Interviewer: What is the target?

Designer: A WXG100 family type VII secretion target from Heyndrickxia coagulans, possibly just one domain of it.

Interviewer: We start from these sequences.

Target: MNVPSDVLQAKDQNKNGPGADQNVFLHRLKKTKPSQLSTELSFTTAQKDKMMVAGQIRMTPEELKAKAQRYGNAGQQIEQLLRDLTNLQNELRGEWEGRAFQGFDDQFNQLKPKVQNFAQLMHDINTQLNKTADAVAQHDEELSRNFGLQ

Binder, a 70-residue minibinder: MKKKKLKSAESALKSIYKKLEKLIYFDFDDLEEYVPEYYDEVQREFDEIDEEFNPIPKKFAKIMKKEKKK

In silico complex, binder last:
């Protein structure tokens, strides 16, 4: 959070109570530098033009599967960190009472499912990238020629 | 005692946030080309997490003050 590039601390567009979320919107824009009008993996007729022309192959099926594995690993790591946080929360709850802790505890309880959803998204992306890798491999057979080459 | 465990909880939260941020900034850009339908959803989920995360440091500080106020 406090480390995000270009966002916060410094100039930050706005941080009236650090909850303004303008930084988050600029966040998305900043990462889209690849600006790839390339395919969204629509494997229509045009896709082979994008896959092979220009040395096009942006990622091979193997590279896609390796990236998918990174997302699966990230999901697992996030879930492990979340489990550590939950253990600490439970210990704090046993030693700390009062309305201030309840407010914190409620915030943690609201945060935990969202982080778990994010970890699940990583697993879903892992699955989807493996499917995409398989599809690309089939269309690589097209690159070697027409449909009959298989 | 309680302060140490609170610091550990903060540290764990920071680690989770840094992990998500790294995915968004460095690893996910490549996915926009290949799984664009996930791009918007991941951004939206991160935005929601960021909103939930932002007030937690202030809540930690409030807990410390409530301890002496009662």
């Amino acid at each position: 959070m406090n480390v995000p590039s270009d966002v916060l601390q410094a100039k930050d567009q706005n941080k009236n109570g650090p909850g303004a979320d303008q930084n988050v919107f600029l966040h998305r824009l900043k990462k889209t530098k690849p600006s790839q009008l390339s395919t969204e993996l629509s494997f229509t007729t045009a896709q082979k033009d994008k896959m092979m022309v220009a040395g096009q192959i942006r990622m091979t099926p193997e590279e896609l599967k390796a990236k998918a594995q990174r997302y699966g690993n990230a999901g697992q790591q996030i879930e492990q960190l979340l489990r550590d946080l939950t253990n600490l929360q439970n210990e704090l709850r046993g030693e700390w009472e009062g309305r201030a802790f309840q407010g914190f505890d409620d915030q943690f309880n609201q945060l935990k499912p969202k982080v778990q959803n994010f970890a699940q998204l990583m697993h879903d992306i892992n699955t989807q990238l493996n499917k995409t890798a398989d599809a690309v491999a089939q269309h690589d057979e097209e690159l070697s020629r027409n449909f009959g080459l298989q | 005692m309680k302060k140490k465990k609170l610091k550990s909880a903060e540290s764990a939260l920071k680690s989770i946030y840094k992990k998500l941020e790294k995915l968004i900034y460095f690893d996910f850009d490549d996915l926009e080309e290949y799984v664009p339908e996930y791009y918007d959803e991941v951004q939206r989920e991160f935005d929601e997490i960021d909103e939930e995360f932002n007030p937690i440091p202030k809540k930690f500080a409030k807990i410390m003050k409530k301890e002496k106020k009662k």

Where is the site?

Designer: Along a largely hydrophobic face of the target's helices, which the binder covers with two helices joined by a loop. Every structure here is computed, and each effect comes from a prediction model's rating of the interface, not from measurement. Each design is compared with the baseline, the best so far.

Interviewer: What happens with binder substitutions K5S, E32T, Y34I and E41Y?

Designer: Predicted affinity decreases. In helix 1, serine cannot keep K5's salt bridges to target E91 and E95. In the loop, isoleucine loses Y34's hydrogen bond to the backbone of target M59. Either loss could matter.

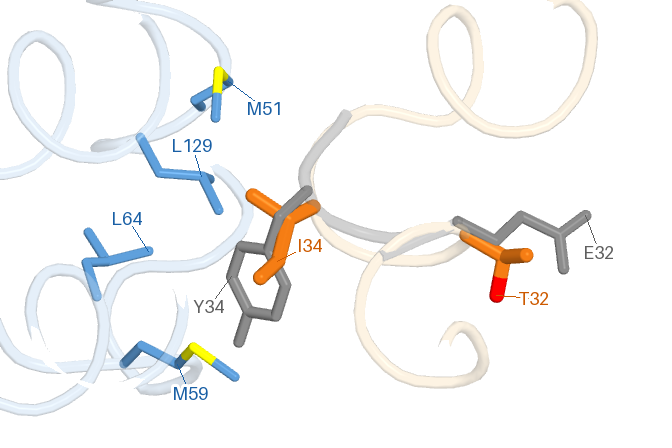
Y34I and E32T with target M51, M59, L64 and L129, showing old side chains in gray, new ones in orange and target residues in blue. Only one of the repeated predictions is pictured each time, with dashes for its possible hydrogen bonds; the text counts only contacts that most of the models share.

Interviewer: And A12E with E67D?

Designer: They are predicted to be harmless, with no real gain. Position 12 in helix 1 loses target L85, and the shorter aspartate at the end of helix 2 loses the hydrogen bond to target W96. Both contacts seem dispensable here, and the baseline stays.

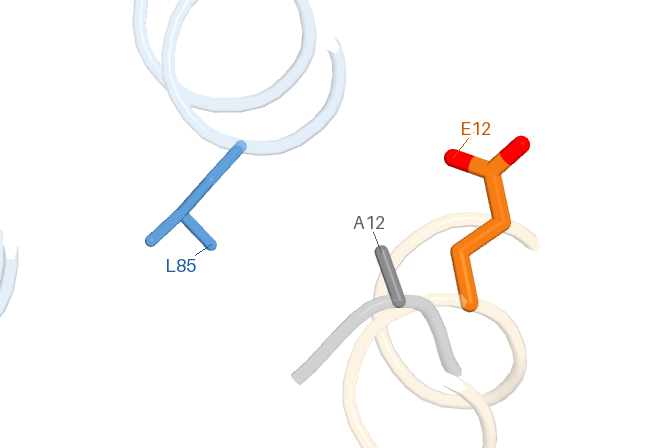
A12E with target L85.

Interviewer: What about F53A and F60Y, in helix 2?

Designer: The design scores below the baseline. Position 53 only grazes target L111 either way. F60 lies against target F104 and F108, while tyrosine keeps only F104. Its hydroxyl may suit that oily patch poorly, though alanine could also hollow out the binder.

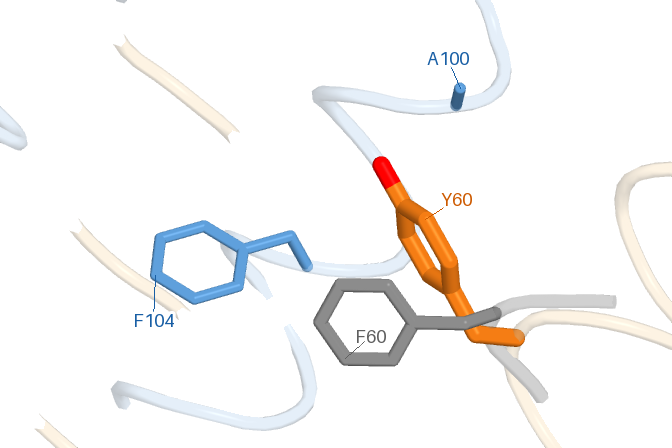
F60Y with target A100 and F104.

Interviewer: How do Y17Q and F53Q fare?

Designer: Predicted affinity decreases sharply. Neither aromatic, one in each helix, has a firm target contact, but the binder shifts, and its L13 and L23 lose target F108 and M122. The rings may support the binder's own fold.

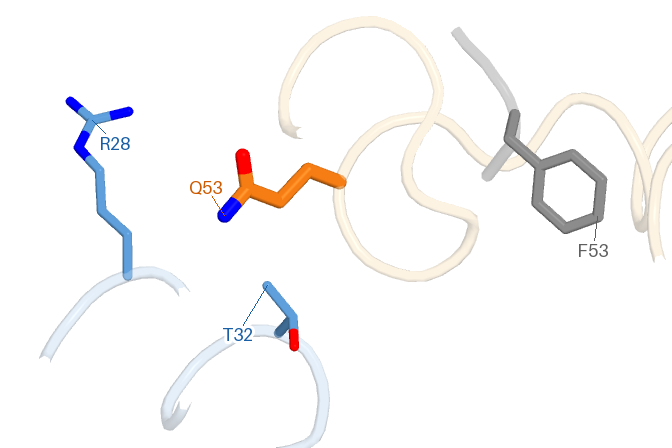
F53Q with target R28 and T32.

Interviewer: Take I49E and F60W.

Designer: They are predicted to be very harmful. The model cannot place the binder reliably, so the new contacts are unknown. I49 in helix 2 had covered target K114, V115 and F118. Burying a charge there may be costly, as may tryptophan's bulk at 60.

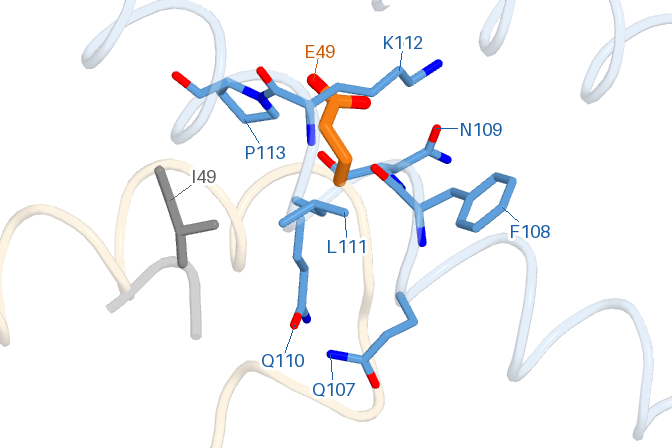
I49E, laid onto the earlier pose, with target Q107, F108, L111 and their neighbours.

Interviewer: What do S8A and L13I do in helix 1?

Designer: Predicted affinity is essentially unchanged. Alanine touches target L88 as serine did, and isoleucine keeps target L85 while trading F108 for F104. Similar side chains seem to do similar work. Neither is kept.

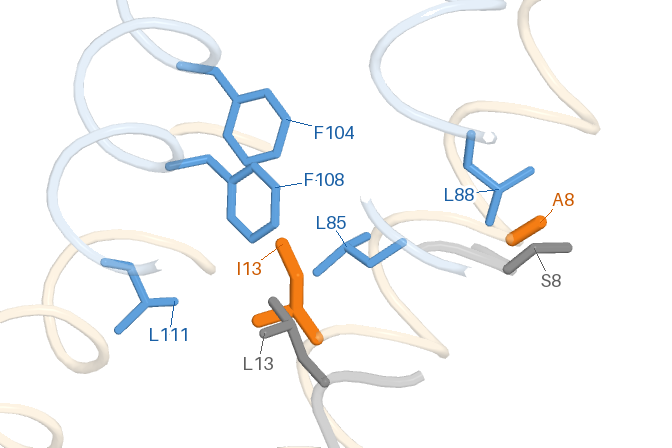
L13I and S8A with target L85, L88, F104, F108 and L111.

Interviewer: And Y25R with Y38P?

Designer: That pair is predicted to be harmful. Position 25 in helix 1 has little contact to lose. Y38 spans target L121, D124, I125 and Q128, whereas proline reaches only I125 and may also distort helix 2.

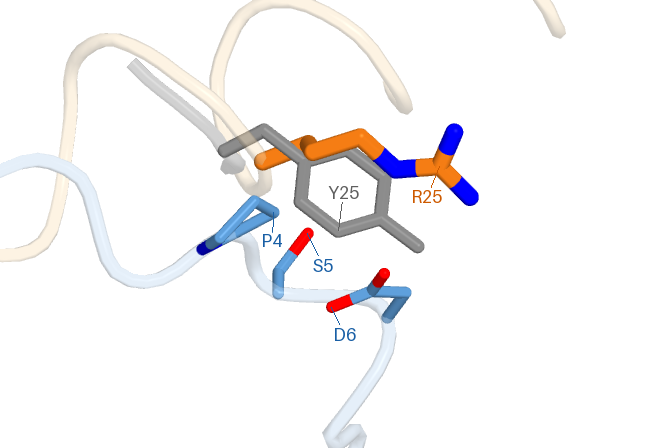
Y25R with target P4, S5 and D6.

Interviewer: What about A12L and F60I?

Designer: Predicted affinity increases greatly, and this becomes the baseline. Leucine reaches target D84 as well as L85, while isoleucine keeps target F104 and releases F108. The binder resettles: its L6 reaches target F104 and its K2 gains a backbone hydrogen bond with target W96. A larger group at 12 and a smaller one at 60 may seat the helices better, but their shares cannot be separated.

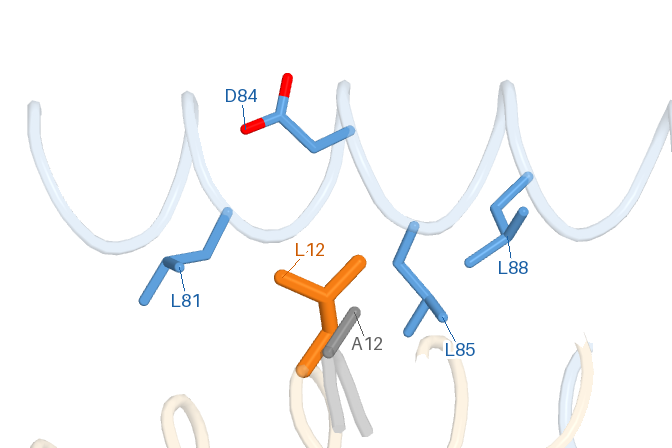
A12L with target L81, D84, L85 and L88.

Interviewer: How about E32V, E37R, D40N and V42P?

Designer: Together they score below the baseline. The first three positions hardly meet the target. V42 touches target F118 and L121, and proline loses F118. It also cannot donate a backbone hydrogen bond within helix 2, making it a plausible cause.

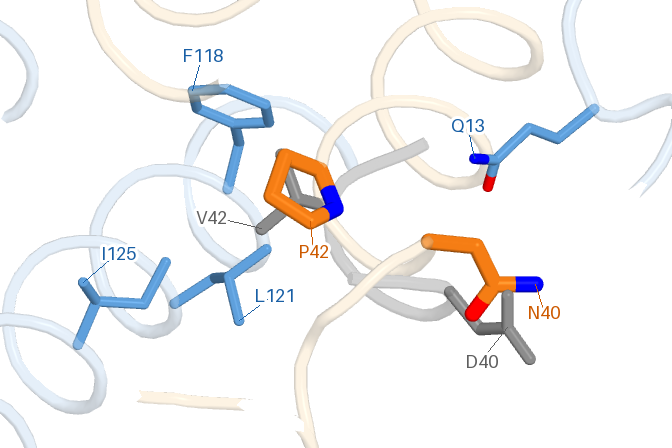
V42P and D40N with target Q13, F118, L121 and I125.

Interviewer: What follows from F26Y and E45F?

Designer: A large decrease in predicted affinity. Position 26 in helix 1 stays off the target. In helix 2, phenylalanine keeps target N117, F118 and L121 but loses K114, whose positive charge suits glutamate. Binder K2 and L6 also lose their recent gains. Why the drop is so large is unclear.

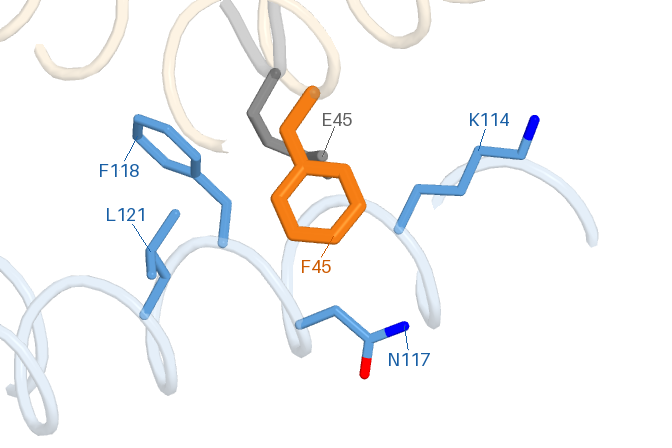
E45F with target K114, N117, F118 and L121.

Interviewer: Consider F28E, Q43D, E45Q and I63L.

Designer: The set is predicted to be harmful. Positions 28 and 43 have little contact in this pose. Glutamine at 45 loses target K114 and L121. Late in helix 2, leucine keeps target W96 and A100 but loses F101 and F104, so isoleucine's branching may fit that aromatic cluster better.

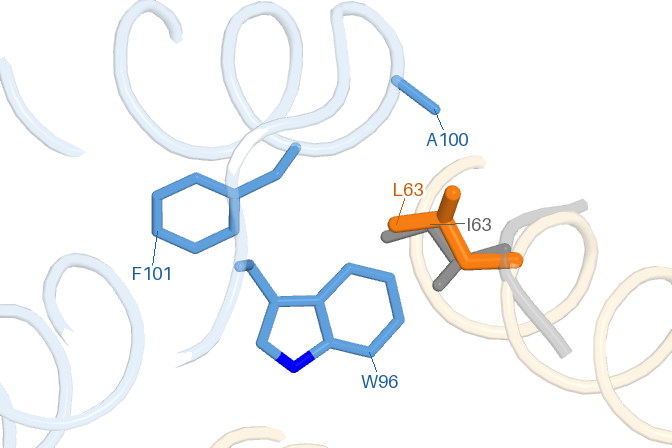
I63L with target W96, A100 and F101.

Interviewer: And I16L, D29P, L31M and K59T?

Designer: They are predicted to be helpful, and all four join the baseline. In helix 1, L16 trades target L82 for L85. In the loop, M31 adds target Y71, and P29 touches nothing but may stiffen the backbone. In helix 2, T59 hydrogen-bonds to target Q107. No single substitution can claim the gain.

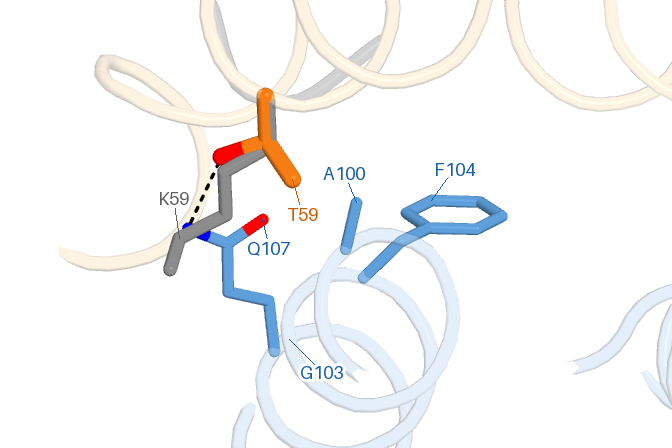
K59T with target A100, G103, F104 and Q107.

Interviewer: What of L20T and Y34D?

Designer: The design scores level with the baseline and is not kept. In helix 1, threonine retains target I78 and F118. Aspartate gives up packing against target M59 and L64 but forms a salt bridge with K67, perhaps an even exchange.

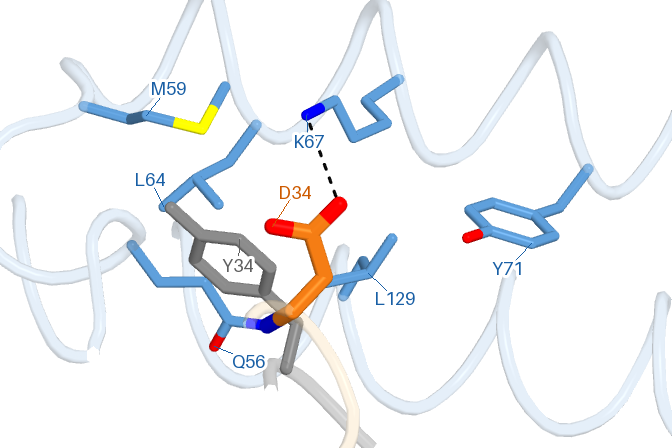
Y34D with target Q56, M59, L64 and K67.

Interviewer: How do A9Y, F26T, D27I and E32L compare?

Designer: They score below the baseline. In helix 1, tyrosine reaches well beyond target L88 and hydrogen-bonds to Q89, but binder K2 and K3 lose links to target W96. I27 gains packing yet loses a backbone hydrogen bond with target R70. The bulky ring may displace the helix.

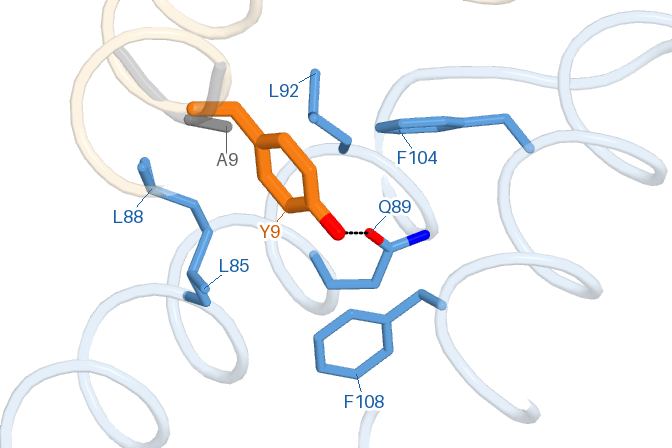
A9Y with target L85, L88, Q89, F104 and F108.

Interviewer: What about Y25W, E32W, Y38N and E45L?

Designer: Predicted affinity decreases. W25 finds target H27 and K30, outside the main site, and W32 only brushes target Y71. Asparagine at 38 loses target D124 and Q128, while leucine at 45 keeps its neighbours but has no charge to offer target K114. Either might outweigh the additions.

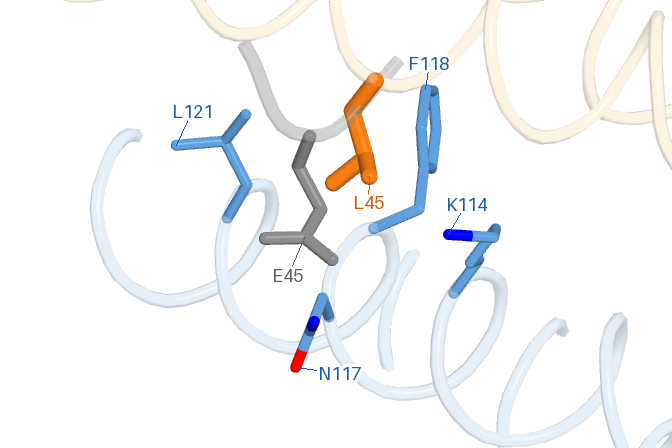
E45L with target K114, N117, F118 and L121.

Interviewer: And M31L with P36G?

Designer: These are predicted to be harmless but no better, so the baseline stands. Leucine keeps target Y71 and trades I125 for M59, K67 and L129, suggesting that either hydrophobic side chain serves. Position 36, opening helix 2, stays clear of the target.

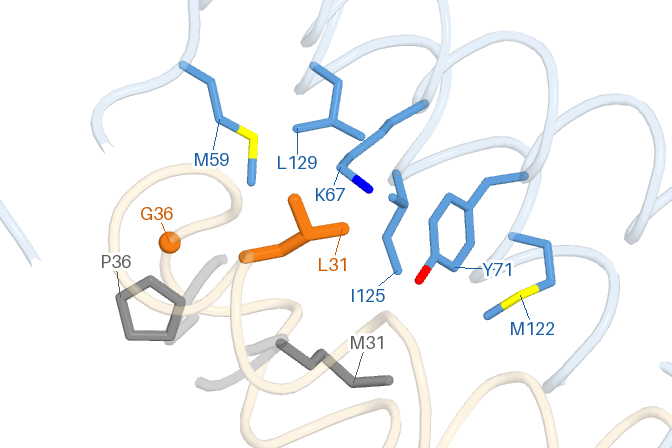
M31L and P36G with target M59, K67, Y71, I125 and L129.

Interviewer: What do F28Y, E32K, Y39F and I60L do?

Designer: They are predicted to be harmful. In the loop, tyrosine keeps target Y71 but exchanges R70 and A74 for I125. Positions 32 and 39 make no lasting contact. Leucine at 60 still meets target F104, but binder L6 loses it, hinting that shape matters at 60 as well as size.

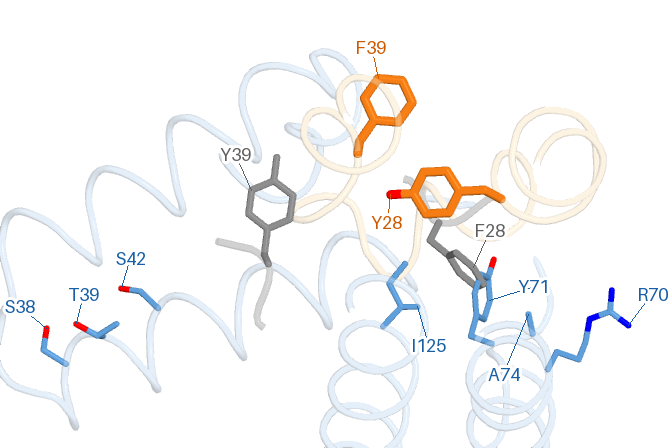
F28Y and Y39F with target R70, Y71, A74 and I125.

Interviewer: Which design is best overall?

Designer: The one carrying A12L, I16L, D29P, L31M, K59T and F60I. It scores far above the start, with a confidently predicted interface.

Its sequence is: MKKKKLKSAESLLKSLYKKLEKLIYFDFPDMEEYVPEYYDEVQREFDEIDEEFNPIPKTIAKIMKKEKKK

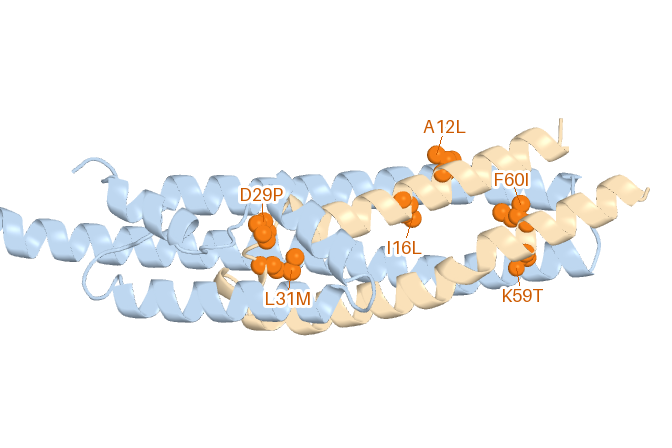
The final complex, with the target pale blue, the binder pale orange and side chains that differ from the start as orange spheres.

Interviewer: So what does this target want from a binder?

Designer: The predictions favor aliphatic side chains along its hydrophobic face, though substitutions came in groups, so each preference is an inference. Binder L6, L12, L13 and L16 cover target L81, L85, L92 and F104. Binder V42 and I49 meet target F118, while I60 and I63 fit the cluster of target W96, F101 and F104. Between these, the predictions favor phenylalanine at binder 28 and methionine or leucine at 31, against target Y71, and tyrosine at 38, over target I125.

At the edges they favor complementary polar groups: binder K5 near target E91 and E95, binder E45 and E48 near target K114, and binder T59 by target Q107. They argue against aromatics at binder 9, 45 and 60, a charge at 49, proline at 38 or 42, and removing the ring at 53.